Swaps in a minibinder against a bacterial Zn-ribbon OB-fold protein

The target is a bacterial Zn-ribbon domain-containing OB-fold protein.

Target sequence: MVVNKGGCWMTTDNSASRVDTIGNLIDPKLKPFIKLPESPSGKPHLIGSKCSSCGEYFFPKRAVCPNCLKDEKPEDMLLGNKGKLYTYCIVKAAPLGFDAPYAIGYVDIPEGLRIFSPLTECDKGKIKIGMDLELIVDKIREDETGQAVYGYKFKPVSL

Starting binder: QYESPEEVFREVKKEYGVEAHDPEKGIKLMMQYLMVVHGMSFLEAQAMNNMTPEEMLEFLKNQ

The two are predicted to dock like this:
């Protein structure tokens, strides 16, 4: 398996196979909410929903819009994959299955949503409130058998 | 057992060595982290973003 470090895809002649491999490692509970890119140069997106009646966005996606209180089904929608850091915590002693030290934060995206997310590639002293972040798919923990479980993270935008 | 959101903050800090950039902004973030380390998925924790810290505390007390 090619290690996905910093959200970069490892370039090979078999990029479609690599995307399928990463998709199989994504937490099954998260998989319906993550859109993997179709090409090595593409970027992932979260899949949320937008109510066609009131225009509000939701993540995770909702089956019924809570604002409209109608049985109208909100549309699935790719959300922006860039955002700004609202706040963060550094965790020095991680529980079983998580790597330490570990950063976790709230990321504000343009749809007006605040995403609870792990952060990576965030050296202490370089993390600043309001900094630009981008979505990646990366290892988020290990399961009880030691198998890597993948999900979404945010990291600082590459220059 | 936790009696207040501030107590959750102190216990998570002590047990996991957590360092919040802004304690006021970080209370809910730390509570959601605690939910994840106790077995909740990131997505389930995300779905609770609209709760107040007090509502999250009541959820944690019932676990």
């Amino acid at each position: 398996m090619v290690v996905n470090k910093g959200g970069c895809w490892m370039t090979t002649d078999n990029s479609a196979s690599r995307v399928d491999t990463i998709g199989n490692l994504i937490d099954p509970k998260l998989k319906p909410f993550i859109k993997l890119p179709e090409s090595p140069s593409g970027k992932p997106h979260l899949i949320g929903s937008k109510c066609s009646s009131c225009g509000e966005y939701f993540f995770p996606k909702r089956a019924v819009c809570p604002n409209c209180l109608k049985d109208e089904k909100p549309e699935d929608m790719l959300l922006g994959n860039k955002g700004k850091l609202y706040t963060y915590c550094i965790v020095k002693a991680a529980p079983l299955g998580f790597d330490a030290p570990y950063a976790i934060g709230y990321v504000d995206i343009p749809e007006g949503l605040r995403i609870f997310s792990p952060l990576t590639e965030c050296d202490k002293g370089k993390i600043k409130i309001g900094m630009d972040l981008e979505l990646i798919v990366d290892k988020i923990r290990e399961d009880e058998t030691g198998q890597a479980v993948y999900g979404y993270k945010f990291k600082p935008v590459s220059l | 057992q936790y009696e207040s959101p501030e107590e959750v903050f102190r216990e998570v800090k002590k047990e996991y060595g957590v360092e919040a950039h802004d304690p006021e902004k970080g209370i809910k973030l730390m509570m959601q982290y605690l939910m994840v380390v106790h077995g909740m998925s990131f997505l389930e924790a995300q779905a609770m973003n609209n709760m107040t810290p007090e509502e999250m505390l009541e959820f944690l007390k019932n676990q």

All structures and binding effects here are computed predictions, not measurements.

Trial 1 makes the swap D22E in the binder, and predicted affinity is lower. The loop aspartate only grazes target T87, and the longer glutamate does the same, so the contacts do not explain the drop. The starting binder remains the working design.

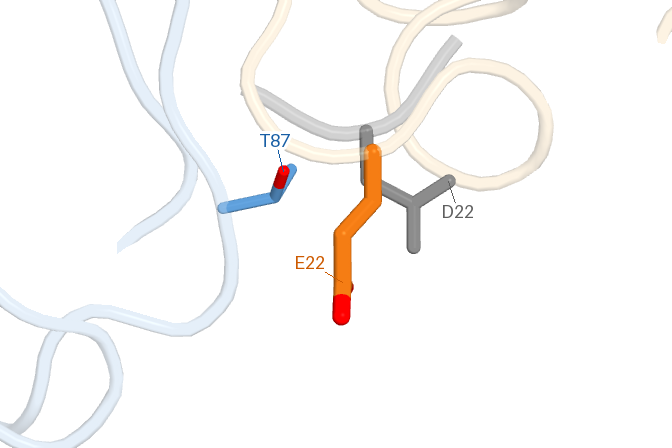
D22E beside target T87, with the old side chain in gray, the new one in orange and target residues in blue. Only one of the repeated predictions is pictured each time, with dashes for its possible hydrogen bonds; the text goes by what most predictions agree on, which may be fewer bonds.

Trial 2, A20V, gives lower predicted affinity. The alanine, in the binder's strand, brushes target Y88 and C89. Valine rests more firmly against C89, and binder F42 picks up target I104. Added contact is evidently not enough; a branched side chain may fit poorly between binder residues 19 and 21, which hydrogen-bond to the target's strand. The swap is dropped.

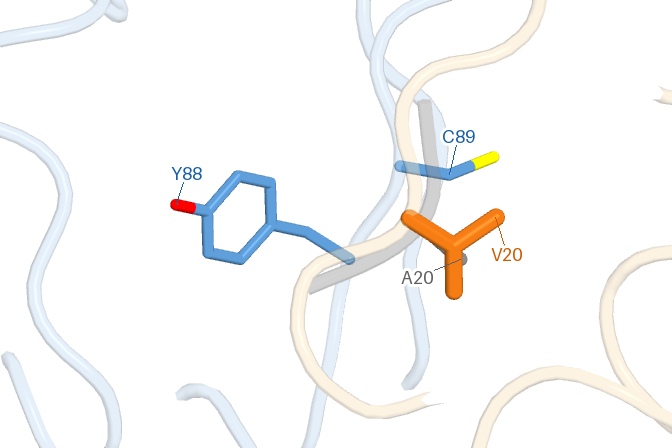
A20V with target Y88 and C89.

With K28F/S41R in trial 3, predicted affinity is much lower. Phenylalanine in helix 2 leans on target Y106, which lysine hardly reached, while the loop arginine, like serine, only skims target K29. Binder Y33 gains a hydrogen bond to target Y102, but binder L29 and Q46 lose theirs to target Y106 and F59, and Q46 leaves target P60. This suggests a disturbed fit, though neither swap can be singled out. Neither is kept.

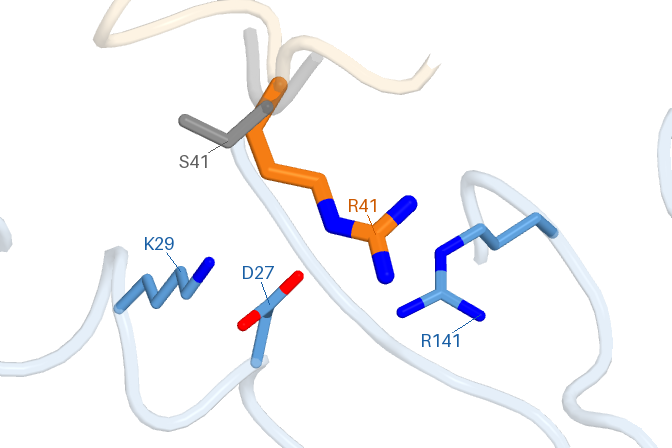
S41R with target D27, K29 and R141.

Trial 4 tries K28R, and predicted affinity comes out lower. Arginine keeps the positive charge and lies more fully against target Y106. Both larger residues tried here reach that ring without any benefit showing, and the contacts leave the reason open. Lysine stays.

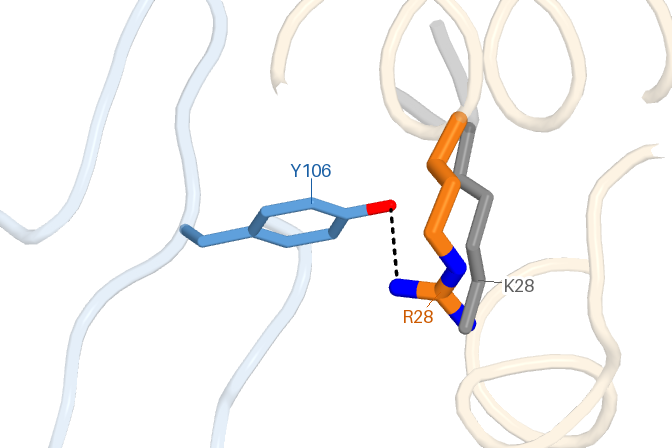
K28R with target Y106.

Trial 5 pairs E15L/A45I, for a much lower predicted affinity. Leucine in helix 1 makes only a glancing contact with target A93, and isoleucine in helix 3 meets target F116, as alanine did. Some contacts appear elsewhere, but binder V18 loses target V91, and the hydrogen bonds from binder L29 to target Y106 and binder Q46 to target F59 disappear. Extra bulk against F116 could be shifting the helices, although the swaps are not tested separately. Both are discarded.

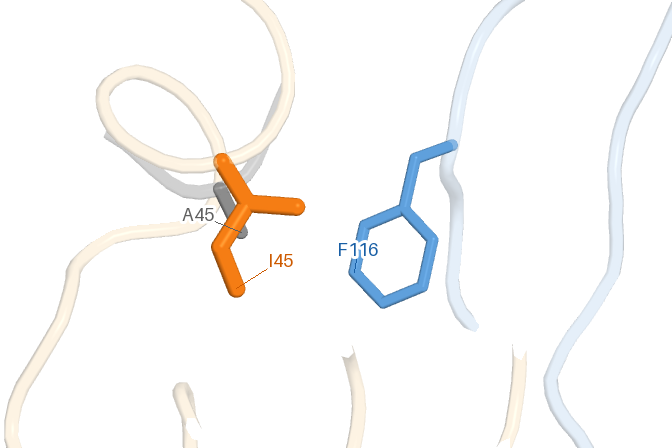
A45I with target F116.

In trial 6, L29Y/E44Y, predicted affinity is much lower, and the binder can no longer be placed reliably. Binder L29, in helix 2, normally sits among target T87, Y88, C89, I104, G105, Y106 and F116, whereas binder E44 only brushes target K29. A tyrosine too large for the leucine's pocket is the likelier cause, but this pair cannot establish that. The working design is unchanged.

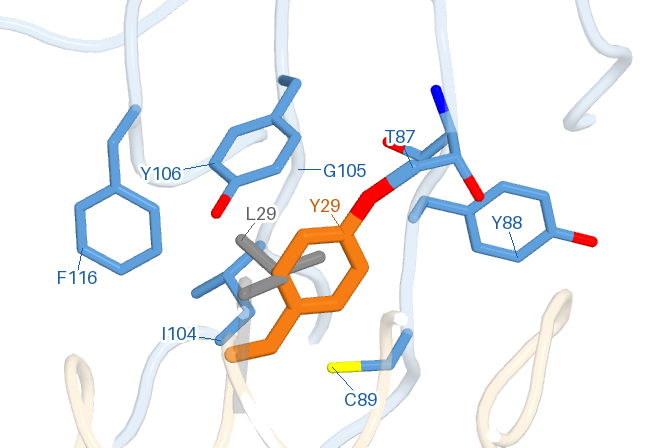
L29Y with target T87, Y88, C89, I104, G105, Y106 and F116.

E44P, trial 7, leaves predicted affinity much lower. The faint contact with target K29 goes, and nearby binder Q46 and A47 come away from target P60, with Q46 also losing its hydrogen bond to target F59. Proline lacks a backbone NH and restricts the chain, so it probably distorts this stretch of helix 3. It is not kept.

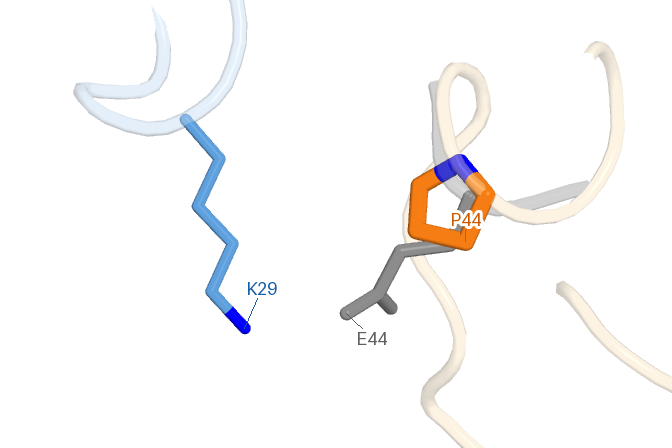
E44P with target K29.

Trial 8 combines Q32F/Q46P, and predicted affinity is lower. Binder Q32 hydrogen-bonds to target Y106 and lies against it and F116; phenylalanine holds no lasting contact. Binder Q46 hydrogen-bonds to the backbone of target F59, R114 and F116; proline cannot replace those bonds and instead rests against target Y106, R114, I115 and F116. The binder appears to shift, with its I27 arriving at the interface and its L29 leaving target Y88 and C89. Either lost amide could contribute, and both glutamines stay.

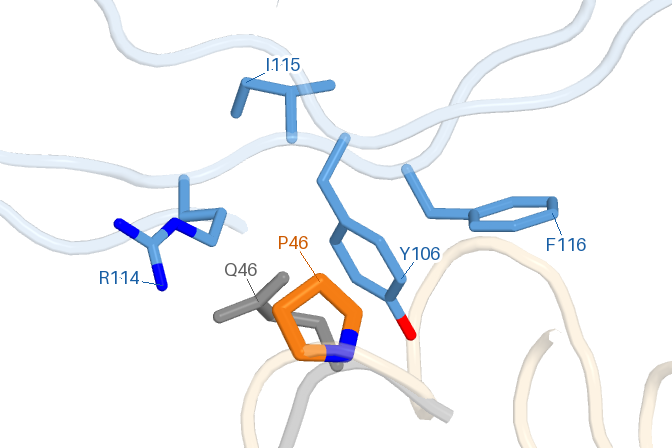
Q46P with target Y106, R114, I115 and F116, the old binder laid onto the new pose.

Predicted affinity is essentially unchanged by L43F in trial 9. The helix 3 leucine covers target L30, F33, F59 and P60, and phenylalanine extends this to target K29 and Y152. Elsewhere, binder Y33 gains a hydrogen bond to target Y102, while binder V18 and Q46 lose target V91 and P60. The patch seems to accept a larger hydrophobic group without rewarding it, and the working design keeps leucine.

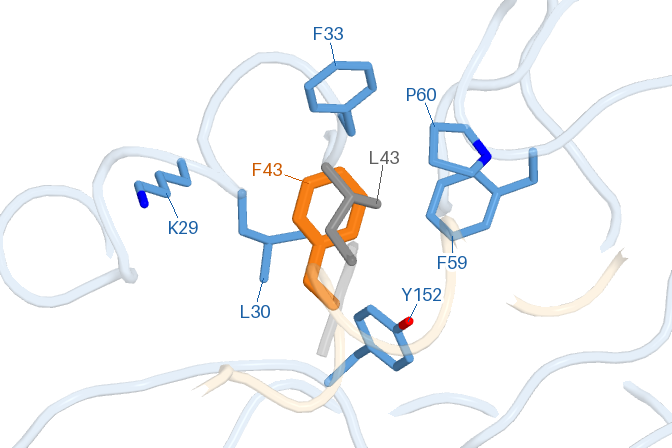
L43F with target K29, L30, F33, F59, P60 and Y152.

Trial 10 is L29E. Predicted affinity is much lower, with no dependable bound arrangement. In the original position, glutamate would bury a charge against target C89, I104 and F116, giving up water with no positive partner among the leucine's contacts. This swap stands alone, so it shows the position's importance more directly than trial 6. Leucine is retained.

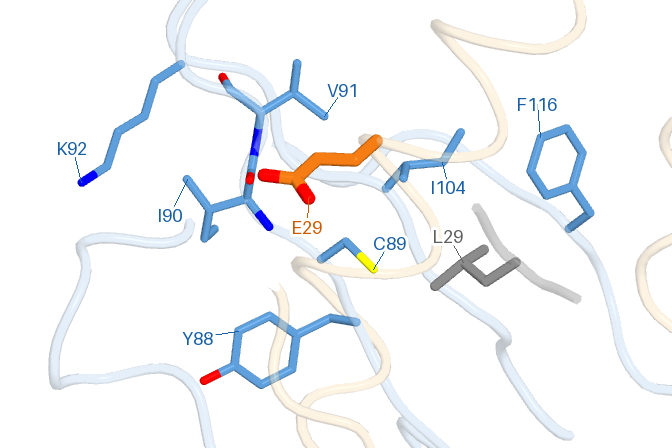
L29E with target Y88, C89, I90, V91, K92, I104 and F116, the variant laid onto the earlier design's pose.

For E19M/Q46L, trial 11, predicted affinity is much lower and the binder's placement is again uncertain. Binder E19 pairs its backbone with target I90 and forms a salt bridge with target K92. Methionine removes that charge, and leucine removes the amide with which binder Q46 reaches the target's backbone. Either loss may matter, and neither swap is carried forward.

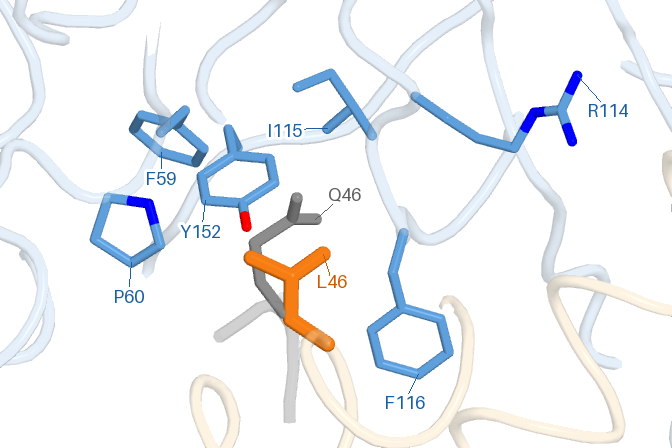
Q46L with target F59, P60, R114, I115, F116 and Y152, the variant laid onto the earlier design's pose.

Trial 12 introduces H21R, and the result is lower predicted affinity. The histidine, just past the binder's strand, forms a backbone hydrogen bond with target Y88 and nestles against Y88 and I129. Arginine keeps only the contact with Y88, and binder V18 slips off target V91. A compact ring seems to support this end of the strand pairing better than a long charged chain, so histidine stays.

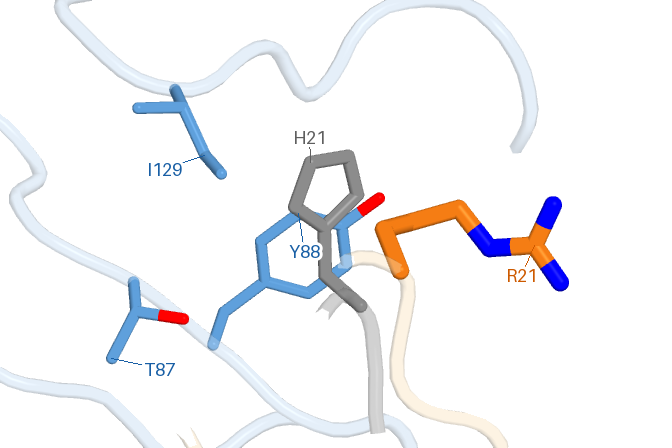
H21R with target T87, Y88 and I129.

Y16K/V36L in trial 13 yields lower predicted affinity. Lysine, in helix 1, preserves the tyrosine's backbone hydrogen bonds with target K92 and A93 and also touches A93. In helix 2, valine reaches both target F98 and F116, but leucine reaches only F116. Binder Y33 gains target P95, while binder Q46 loses its bond to target F59 and binder A47 leaves target P60. A poorer fit at position 36 is plausible but not isolated. Both swaps are dropped.

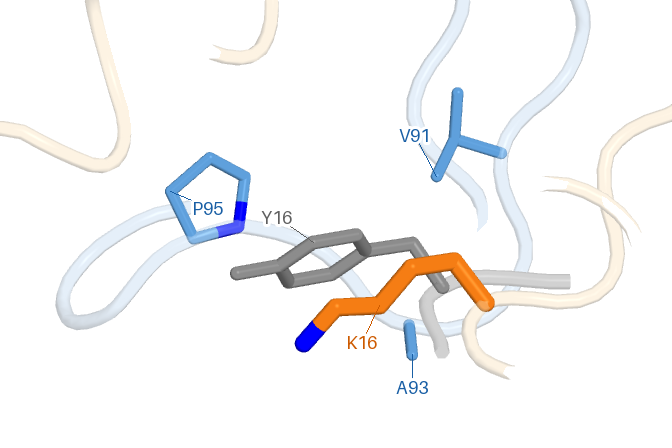
Y16K with target V91, A93 and P95.

Trial 14 makes G17E, and predicted affinity is higher. The glycine, in the loop before the binder's strand, has only slight contact with target I90, V91 and K92. Glutamate forms a backbone hydrogen bond with K92 and sits against target A93. No new salt bridge appears, so the gain may come from a less flexible loop that extends the backbone pairing. G17E enters the working design.

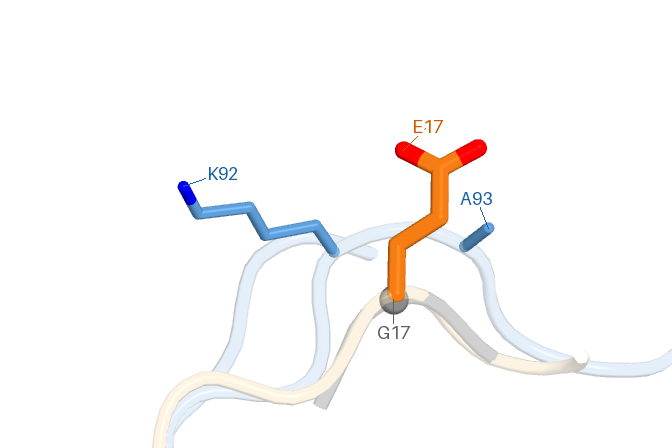
G17E with target K92 and A93.

On this background, L29M in trial 15 leaves predicted affinity about the same. Methionine keeps the leucine's pocket contacts and the hydrogen bond to target Y106, and it reaches target T87. Binder E44 gains target K29, while binder V36 loses target F116. In contrast to glutamate, a flexible nonpolar chain of similar size appears to suit the pocket. The working design keeps leucine.

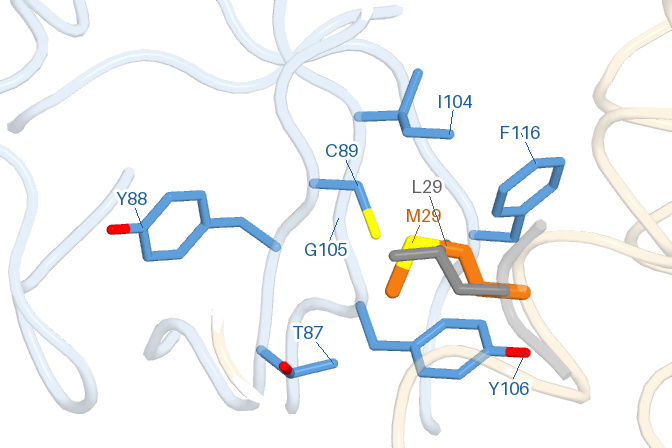
L29M with target T87, Y88, C89, I104, G105, Y106 and F116.

Trial 16 applies Y33F/L43A, and predicted affinity comes out higher. In the working design, binder Y33 lies against target V91, Y102 and I104 and hydrogen-bonds to Y102. Phenylalanine gives up that bond but adds target P95 and F98, suggesting that a plain ring settles better in this hydrophobic site. Alanine at binder position 43 keeps only target F33 from the leucine's patch. Binder Y16 and M30 gain target V91, and binder F42 gains target Y152. Binder Q46 loses its bond to target F59, so that bond is apparently dispensable here. The credit cannot be divided, and both swaps join the working design.

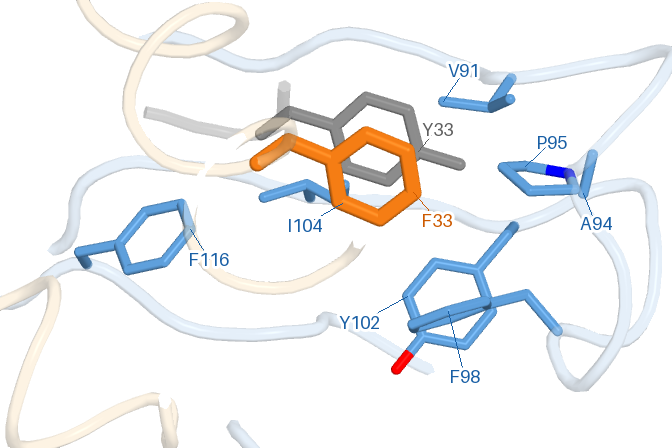
Y33F with target V91, A94, P95, F98, Y102, I104 and F116.

With S41D/A43V, trial 17, predicted affinity holds roughly level. Aspartate touches target K29 and L30, as serine does. Valine adds target L30, P60 and Y152 to the alanine's contact with target F33, while binder E44 loses its salt bridge with target K29. The effects may offset each other, or position 43 may simply be permissive. Neither swap is adopted.

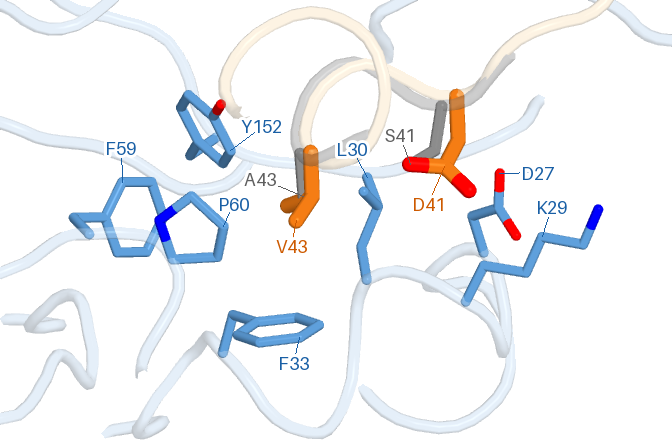
S41D/A43V with target D27, K29, L30, F33, F59, P60 and Y152.

The best design overall carries G17E/Y33F/L43A. Its predicted affinity is much higher than that of the starting binder, and its interface is modelled with confidence.

Final binder: QYESPEEVFREVKKEYEVEAHDPEKGIKLMMQFLMVVHGMSFAEAQAMNNMTPEEMLEFLKNQ

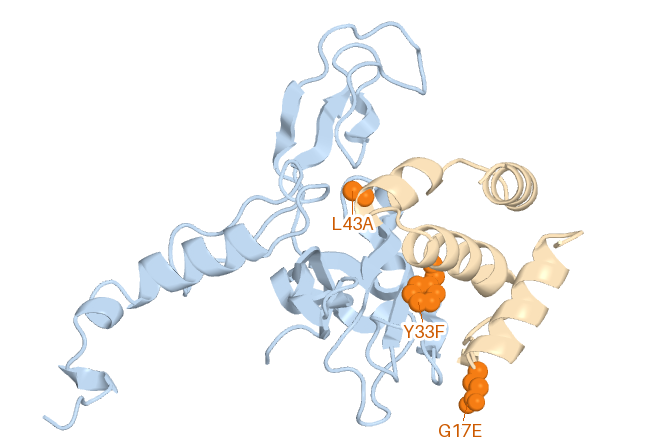
The final complex, with the target in pale blue, the binder in pale orange and the side chains that differ from the start as orange spheres.

For this target, the predictions favor a binder that pairs its backbone along target Y88 to A93, through binder Y16, E17, E19 and H21. Glutamate is preferred to glycine at 17, alanine to valine at 20 and histidine to arginine at 21, and E19 supplies a charge partner for target K92. Helix 2 carries the hydrophobic center: leucine or methionine at 29 against target C89, I104 and F116, with the best design placing phenylalanine at 33 among target V91, P95, F98 and Y102, and valine at 36 against target F98 and F116.

The predictions also support keeping binder Q32 and Q46 as hydrogen-bonding partners for target Y106 and the backbone of target R114 and F116, although both were changed only in pairs. Binder F42 and A45 help cover target F116, while position 43 accepts nonpolar side chains of varied size. They argue against a negative charge at 29, proline in helix 3 and, less certainly, a large ring at 29 or extra bulk at 28 and 45. Added contact that comes at the cost of the strand pairing or the central pocket is not favored.